# Exploring a minibinder's interface with an NfeD-like domain

Our target is an NfeD-like C-terminal domain-containing protein from Bacteroidales.

Target sequence: MVIRARSFNKVALKTDVDSKLTSSRDLGIEPGDEGITLSRLAPIGKARIKGITVEAKSMDELIDENTPVEVLRVDGYNVLVKRKEQTDIHA

Starting minibinder: SDEEIEALAKEVLDRIRSLENDPEFRRALDDLLRDYPNYGFSFDKQGNRIRKVMKEASPEEKLEYLRNLRRLLPFIVDLVEEHAAAKAAQQ

The predicted pose of the binder on its target:
């Protein structure tokens, strides 16, 4: 069942993403995969995930360059990430 | 220019307020974040970040941030709508 009951003014979101371009999902990027930012995500930038450079988005924080990240969701060319939790910090 | 920055900031803030003031959107967003709390989105965090950027960033950084935030908002709307559609399909 396809539901289109709500539209929250997202016209710009419906760009043509079904062209000949290769999506991040087609390249095998999945939730839980790890990577590193290649630029600042403010809140959009570049990250390297599985050796592939992709555009990455962060909903929560600005993420500095060269920061470990985890993939939360892949949606066509959209790769949502979060900063990977640091476990070994000594001041 | 300063005029471009202020116009873009107004556009982005108006869009954020429109979403924040929409009770259906807020309920749907809360439902999404209940199921995916690690997405971490918050209207308060976005507002605080915009204010900090407008006070502290260079003109180039302001434009980059605001343009990227403008692109992020439709992505958030799409995620909220997709999640709401998936929940309804379980009926």
């Amino acid at each position: 069942m396809v539901i289109r009951a709500r539209s929250f003014n997202k016209v710009a979101l419906k760009t043509d993403v079904d062209s000949k371009l290769t999506s991040s999902r087609d390249l095998g990027i999945e939730p839980g995969d790890e990577g590193i930012t290649l630029s600042r995500l403010a809140p959009i930038g570049k990250a390297r995930i599985k050796g592939i450079t992709v555009e990455a988005k962060s909903m929560d924080e600005l993420i500095d360059e060269n920061t470990p990240v985890e993939v939360l969701r892949v949606d066509g060319y959209n790769v949502l990430v979060k900063r990977k939790e640091q476990t070994d910090i000594h001041a | 220019s300063d005029e471009e920055i202020e116009a873009l900031a107004k556009e982005v803030l108006d869009r954020i307020r429109s979403l924040e003031n929409d009770p259906e959107f807020r309920r749907a967003l809360d439902d999404l974040l209940r199921d995916y709390p690690n997405y971490g989105f918050s209207f308060d965090k976005q507002g605080n970040r915009i204010r900090k950027v407008m006070k502290e960033a260079s003109p180039e950084e302001k434009l980059e941030y605001l343009r990227n935030l403008r692109r992020l908002l439709p992505f958030i709307v799409d995620l909220v709508e997709e999640h709401a559609a998936a929940k309804a399909a379980q009926q």

Every structure and binding outcome here is computed, not measured.

## 1. Y39→A, L69→A and A88→Q

We begin with three binder mutations. Loop residue Y39 rests against target M59, L72, R73 and L80. In helix 4, L69 grazes target P43, while A88 makes no lasting contact.

Predicted association is strongly disfavored relative to the starting design, which remains the current lead. No reliable binding arrangement emerges. Losing the tyrosine ring is a plausible cause, but we cannot separate the three changes.

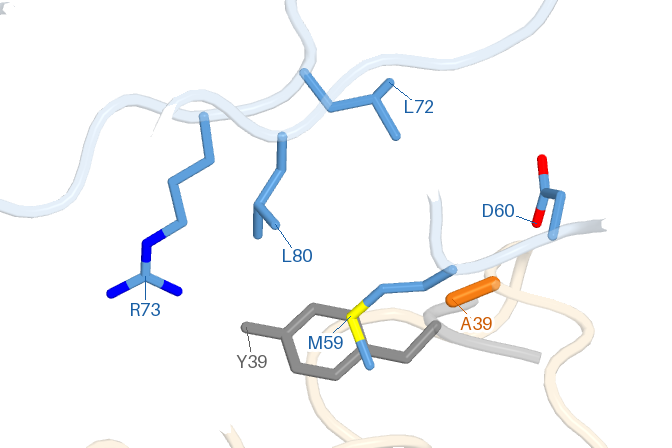
Y39→A, with the old side chain gray, the new one orange, and target M59, D60, L72, R73 and L80 blue. Each close-up shows one of several predicted models, with close polar atoms joined by dashes; the description keeps to bonds found in a majority of the models.

## 2. A57→E

Binder A57 sits in a loop, without a steady target partner. We can annotate A57→E as sharply affinity-reducing in the prediction. The binder's placement becomes uncertain, and the contacts don't tell us why.

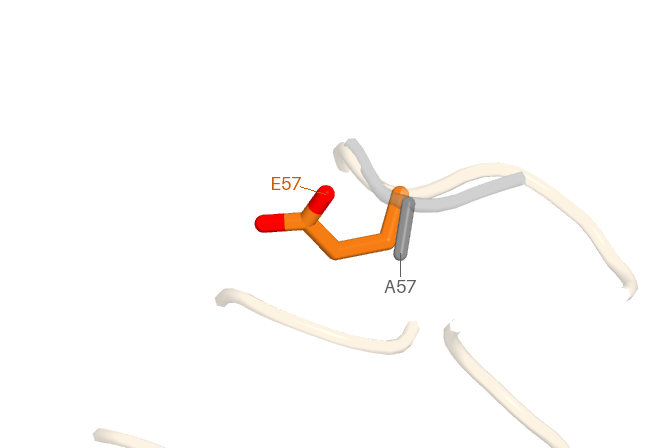
A57→E, overlaid on the lead's pose, with no target residue close enough to draw.

## 3. R15→Q, Y39→M and E82→Y

Here methionine replaces binder Y39, with its contacts to target M59, L72, R73 and L80. Binder E82, in helix 4, forms a salt bridge with target R73 near the like-charged D75. Binder R15, in helix 1, has no regular contact.

This trio is likely a major setback, and yields no convincing complex. The lost ring or the lost salt bridge could be responsible.

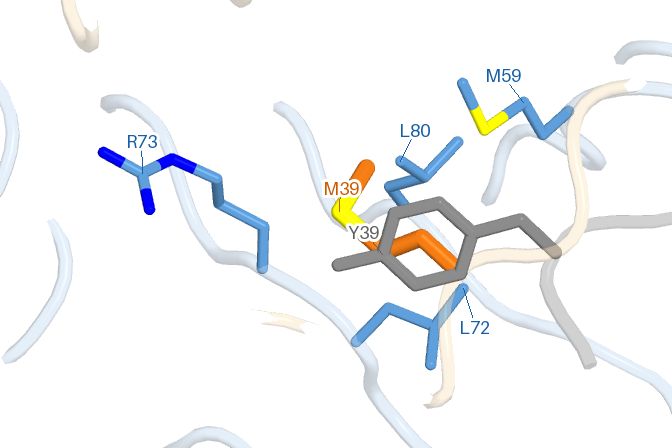
Y39→M beside target M59, L72, R73 and L80.

## 4. F41→Y

Now we add just a hydroxyl to binder F41, a loop residue lying against target M59. In this variant, modelled binding is far weaker than in the current lead, with no dependable pose. Perhaps this nonpolar contact has no room for a polar tip.

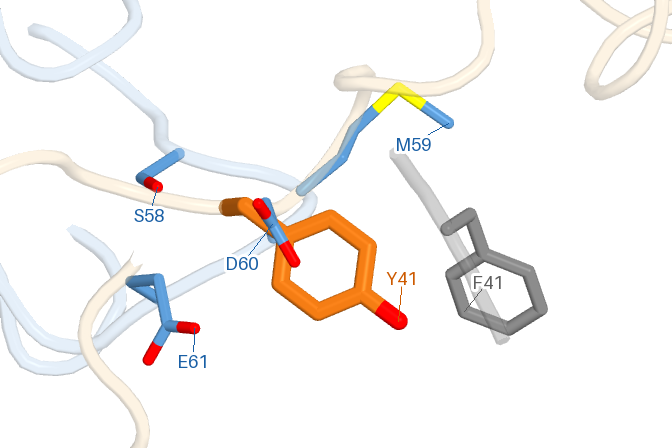
F41→Y, overlaid on the lead's pose, near target S58, M59, D60 and E61.

## 5. G40→Y

Next door, binder G40 brushes target D60. From what the model says, G40→Y likely diminishes binding greatly. We have no trustworthy complex to inspect, but a bulky ring may crowd the loop, or the backbone may need glycine's flexibility.

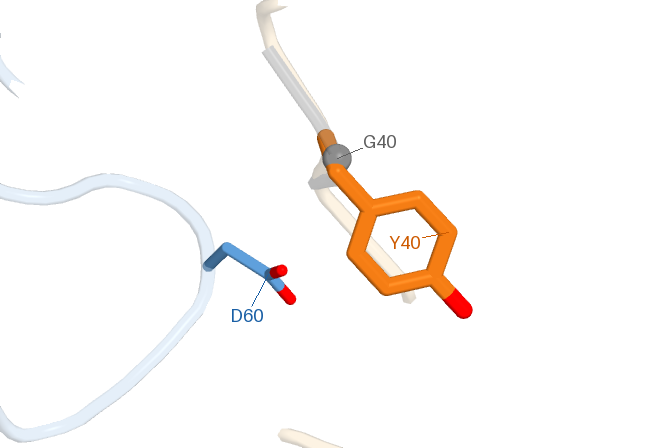
G40→Y, overlaid on the lead's pose, near target D60.

## 6. E24→Q, L72→Q and V77→L

The binder's own L72, in helix 4, nestles against target P43 and K57. Binder E24 in helix 2 and V77 in helix 4 lack steady target contacts.

Together, these mutations are predicted to be a strongly affinity-reducing change, and the docking becomes uncertain. A polar amide may suit the target's proline ring poorly, though the other mutations could contribute.

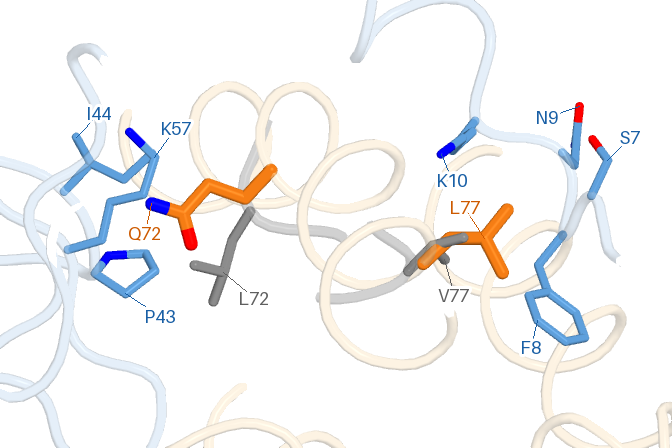
L72→Q and V77→L, overlaid on the lead's pose, with target residues including P43, I44 and K57.

## 7. A85→Y

Further along helix 4, binder A85 has no consistent contact with the target. With tyrosine here, predicted association is favored, and this design becomes the current lead.

Yet Y85 finds no steady partner either, and binder N68 loses its hydrogen bond to the backbone of target A42. The contacts leave this gain unexplained.

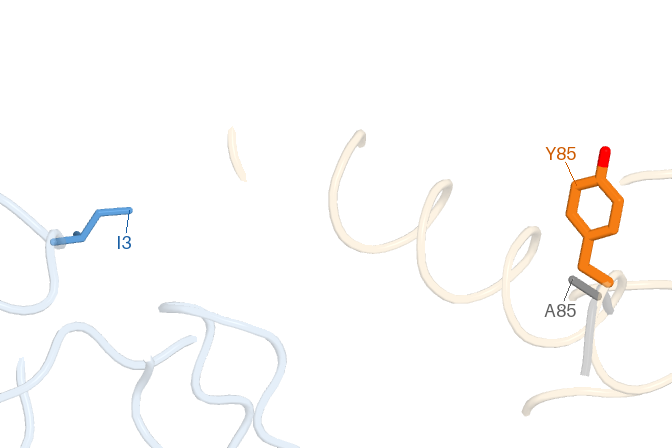
A85→Y with target I3.

## 8. N38→D

Binder loop residue N38 leans on target K82. Our computed annotation for N38→D is roughly affinity-neutral, so we keep asparagine.

The aspartate does form a salt bridge with target K82, and it also touches target L72. The cost of pulling water away from the charges may cancel their attraction.

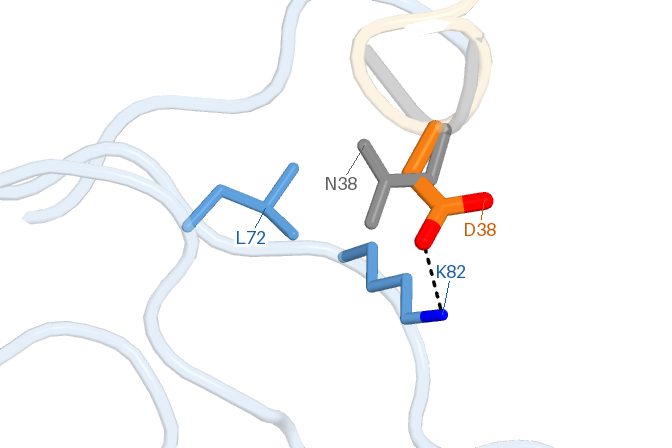
N38→D near target L72 and K82, with the old binder overlaid on the new pose.

## 9. G40→P

We return to binder G40, which now lightly touches target M59 and D60. G40→P is likely a severe setback, with no credible docking. Tyrosine and proline both fare badly here, suggesting that this loop needs glycine's small size or backbone freedom.

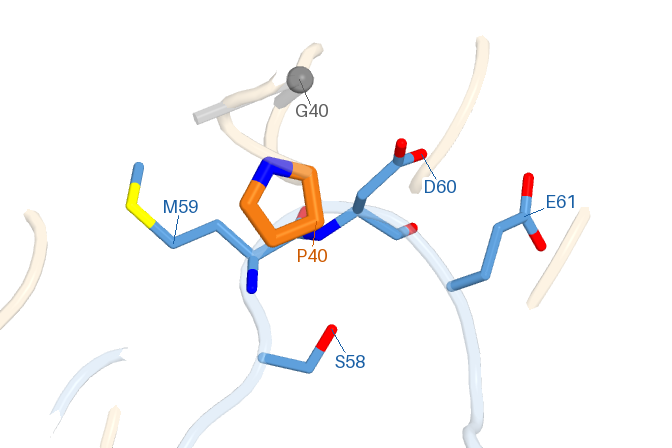
G40→P, overlaid on the lead's pose, near target S58, M59, D60 and E61.

## 10. S58→P

Proline now replaces binder S58, a loop residue with no lasting target contact. Modelled binding is about as strong as in the current lead, so serine stays. P58 gains no steady contact, and this loop apparently tolerates a stiffer backbone.

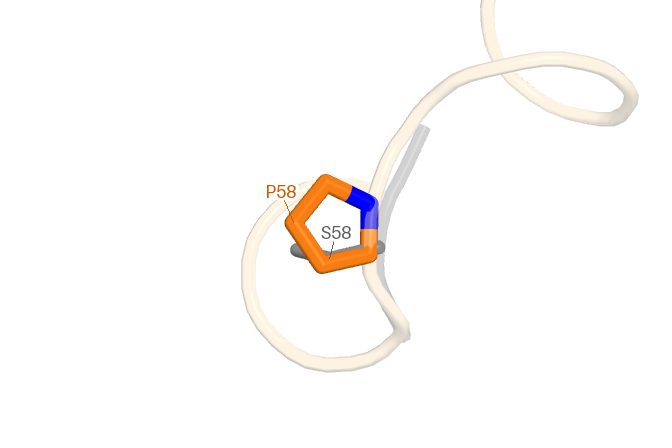
S58→P, with the old binder overlaid on the new pose and no target residue nearby.

## 11. L72→F

What happens if binder L72, against target P43 and K57, becomes aromatic? According to the model, L72→F likely weakens binding a great deal, leaving no well-defined complex.

This time the position changes alone. Phenylalanine is still hydrophobic, so leucine's size and branched shape probably matter, a reading that also fits the glutamine design.

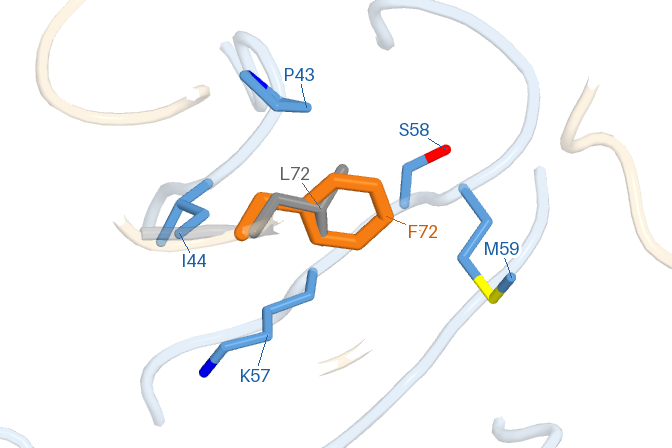
L72→F, overlaid on the lead's pose, near target P43, I44, K57, S58 and M59.

## 12. G47→R, R49→M and A57→E

In helix 3, binder R49 hydrogen-bonds to the backbone of target D60 and lies against target E61 and L62. Binder G47, in the same helix, and loop residue A57 have no steady partners.

This combination is predicted to be an affinity-enhancing change, and we carry all three mutations forward in the current lead.

The binder shifts on the target. M49 gives up the hydrogen bond but packs against target D60, E61 and L62, where its flexible, nonpolar chain may fit well. Binder E57 forms a salt bridge with target R40, while R47 finds no lasting contact.

Remember that A57→E alone fared very badly in the starting design. Its effect seems to depend on the surrounding sequence, and we cannot credit any single mutation.

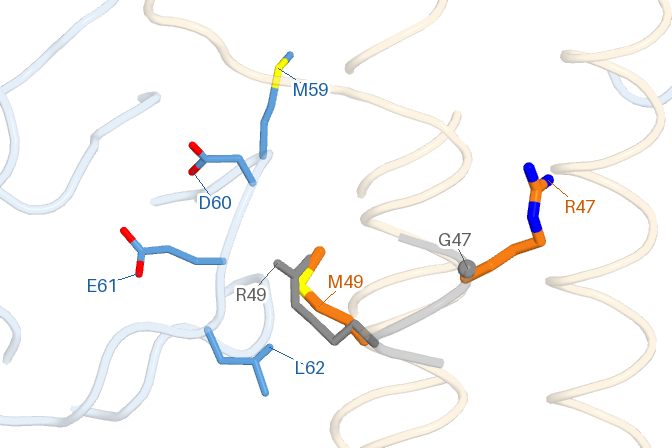
R49→M and G47→R with target M59, D60, E61 and L62, the old binder overlaid on the new pose.

## 13. E60→P

Binder E60, early in helix 4, doesn't steadily engage the target. With E60→P, predicted association is on par with the current lead, which we retain. Proline adds no contact, and is probably tolerated because a helix's first turn accommodates it readily.

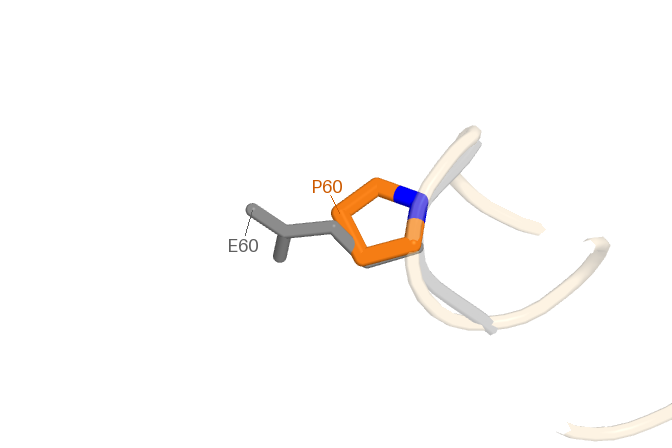
E60→P, with the old binder overlaid on the new pose and no target residue nearby.

## 14. Q46→H

Binder Q46, in helix 3, hydrogen-bonds to the backbone of target M59. The prediction marks Q46→H as essentially affinity-neutral, so glutamine stays.

Histidine keeps that bond and touches target D60. The pose shifts, and target D60 gains a hydrogen bond from the backbone of binder S42 and packing from K45. Binder L79 also reaches target M59. Extra contacts, then, need not improve predicted binding.

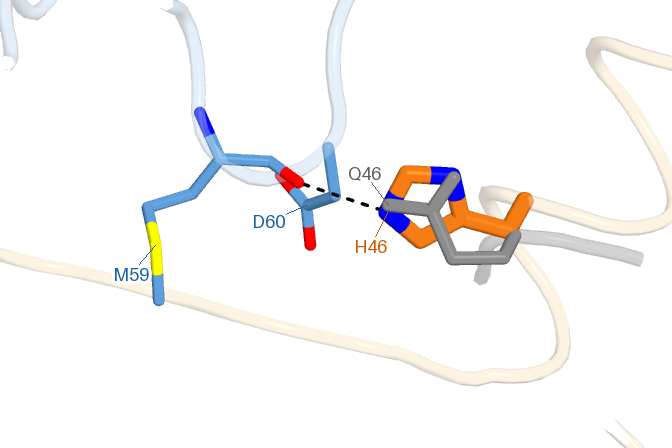
Q46→H beside target M59 and D60.

## 15. K62→R

Binder K62, in helix 4, has no regular target partner. K62→R is likely a wash, and we leave it behind. Arginine keeps the charge and likewise makes no steady contact, which may be why little changes.

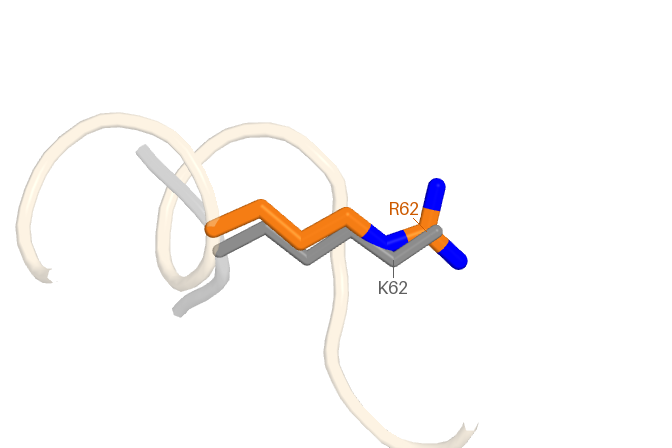
K62→R, with no target residue close enough to draw.

## 16. D22→N, S58→P and Y85→A

These mutations alter two binder loop residues and restore alanine at position 85 in helix 4. None of the old residues consistently touches the target.

Computed binding is about as strong as in the current lead, which stands. The replacements make no steady contacts either, though binder K45 now rests against target D60.

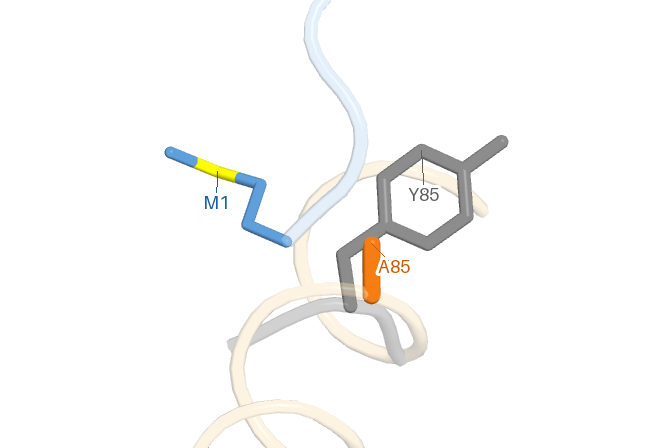
Y85→A with target M1, the old binder overlaid on the new pose.

## 17. Y85→A

Now binder Y85, still without a steady partner, changes alone. From what the model says, Y85→A likely has little effect on binding, and the lead keeps its tyrosine.

Alanine adds no contact. Notice that tyrosine's earlier advantage is no longer evident, perhaps because the sequence and pose have since changed.

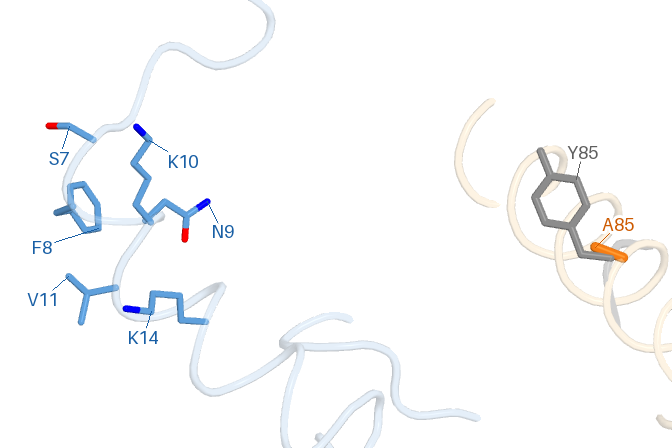
Y85→A with target S7, F8, N9, K10, V11 and K14.

## 18. E61→D

The binder's E61, in helix 4, only skims target R40. Shortening it to aspartate is predicted to be a roughly affinity-neutral change, so the current lead stays. The pose moves, but the contact remains marginal, suggesting that little depends on this side chain's length.

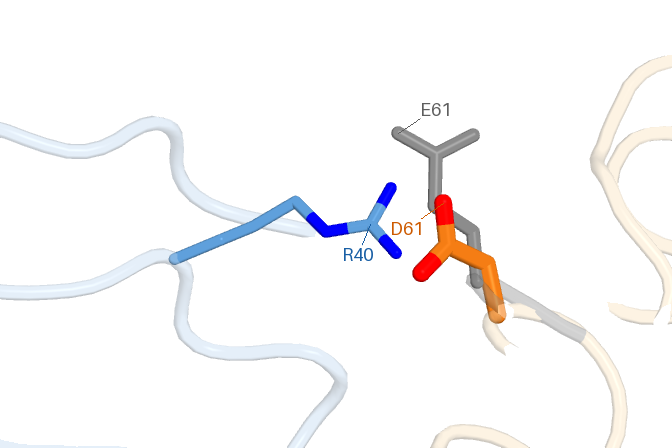
E61→D near target R40.

## What this target wants from a binder

Our best design is design 12, which carries G47→R, R49→M, A57→E and A85→Y. It is predicted to bind far better than the start, with a confidently modelled interface.

Final sequence: SDEEIEALAKEVLDRIRSLENDPEFRRALDDLLRDYPNYGFSFDKQRNMIRKVMKEESPEEKLEYLRNLRRLLPFIVDLVEEHAYAKAAQQ

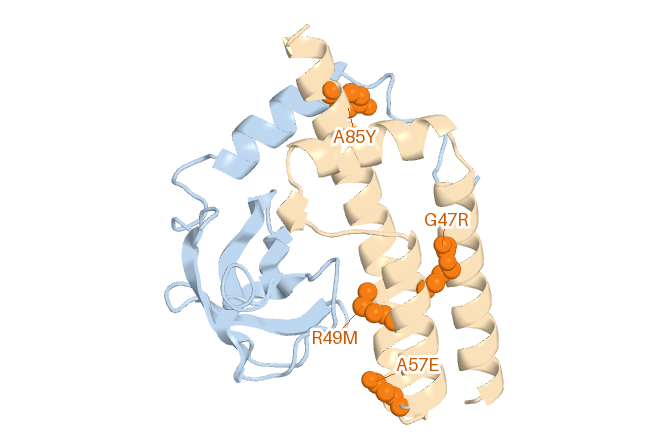
The whole final complex, with the target pale blue, the binder pale orange, and side chains that differ from the start as orange spheres.

The predictions favor well-fitted nonpolar packing around target M59 and P43. In the binder's loop, that means an aromatic Y39, which also hydrogen-bonds to target R73, a glycine at 40, and phenylalanine at 41 against target M59. From helix 4, Y65, L69 and L72 cover target P43, F75 meets target K57, N78 and L80, I76 meets target M59, and L79 meets target R73. From helix 3, M49 lies along target D60 to L62.

Polar contacts complete the modelled site. The amides of binder Q46 and N68 hydrogen-bond to the target backbone at M59 and I44, and histidine serves about equally well at 46. Binder E57, R71 and E82 pair with the opposite charges of target R40, E55 and R73, respectively. Many of these interface positions are never mutated alone, so their individual worth remains an inference.

As for what to avoid, the predictions argue most clearly against bulk or rigidity at binder G40, a hydroxyl on F41 and phenylalanine in place of L72. Less directly, they argue against losing the Y39 ring. They also favor judging each mutation in context, since the same change can fare differently once the rest of the binder has changed.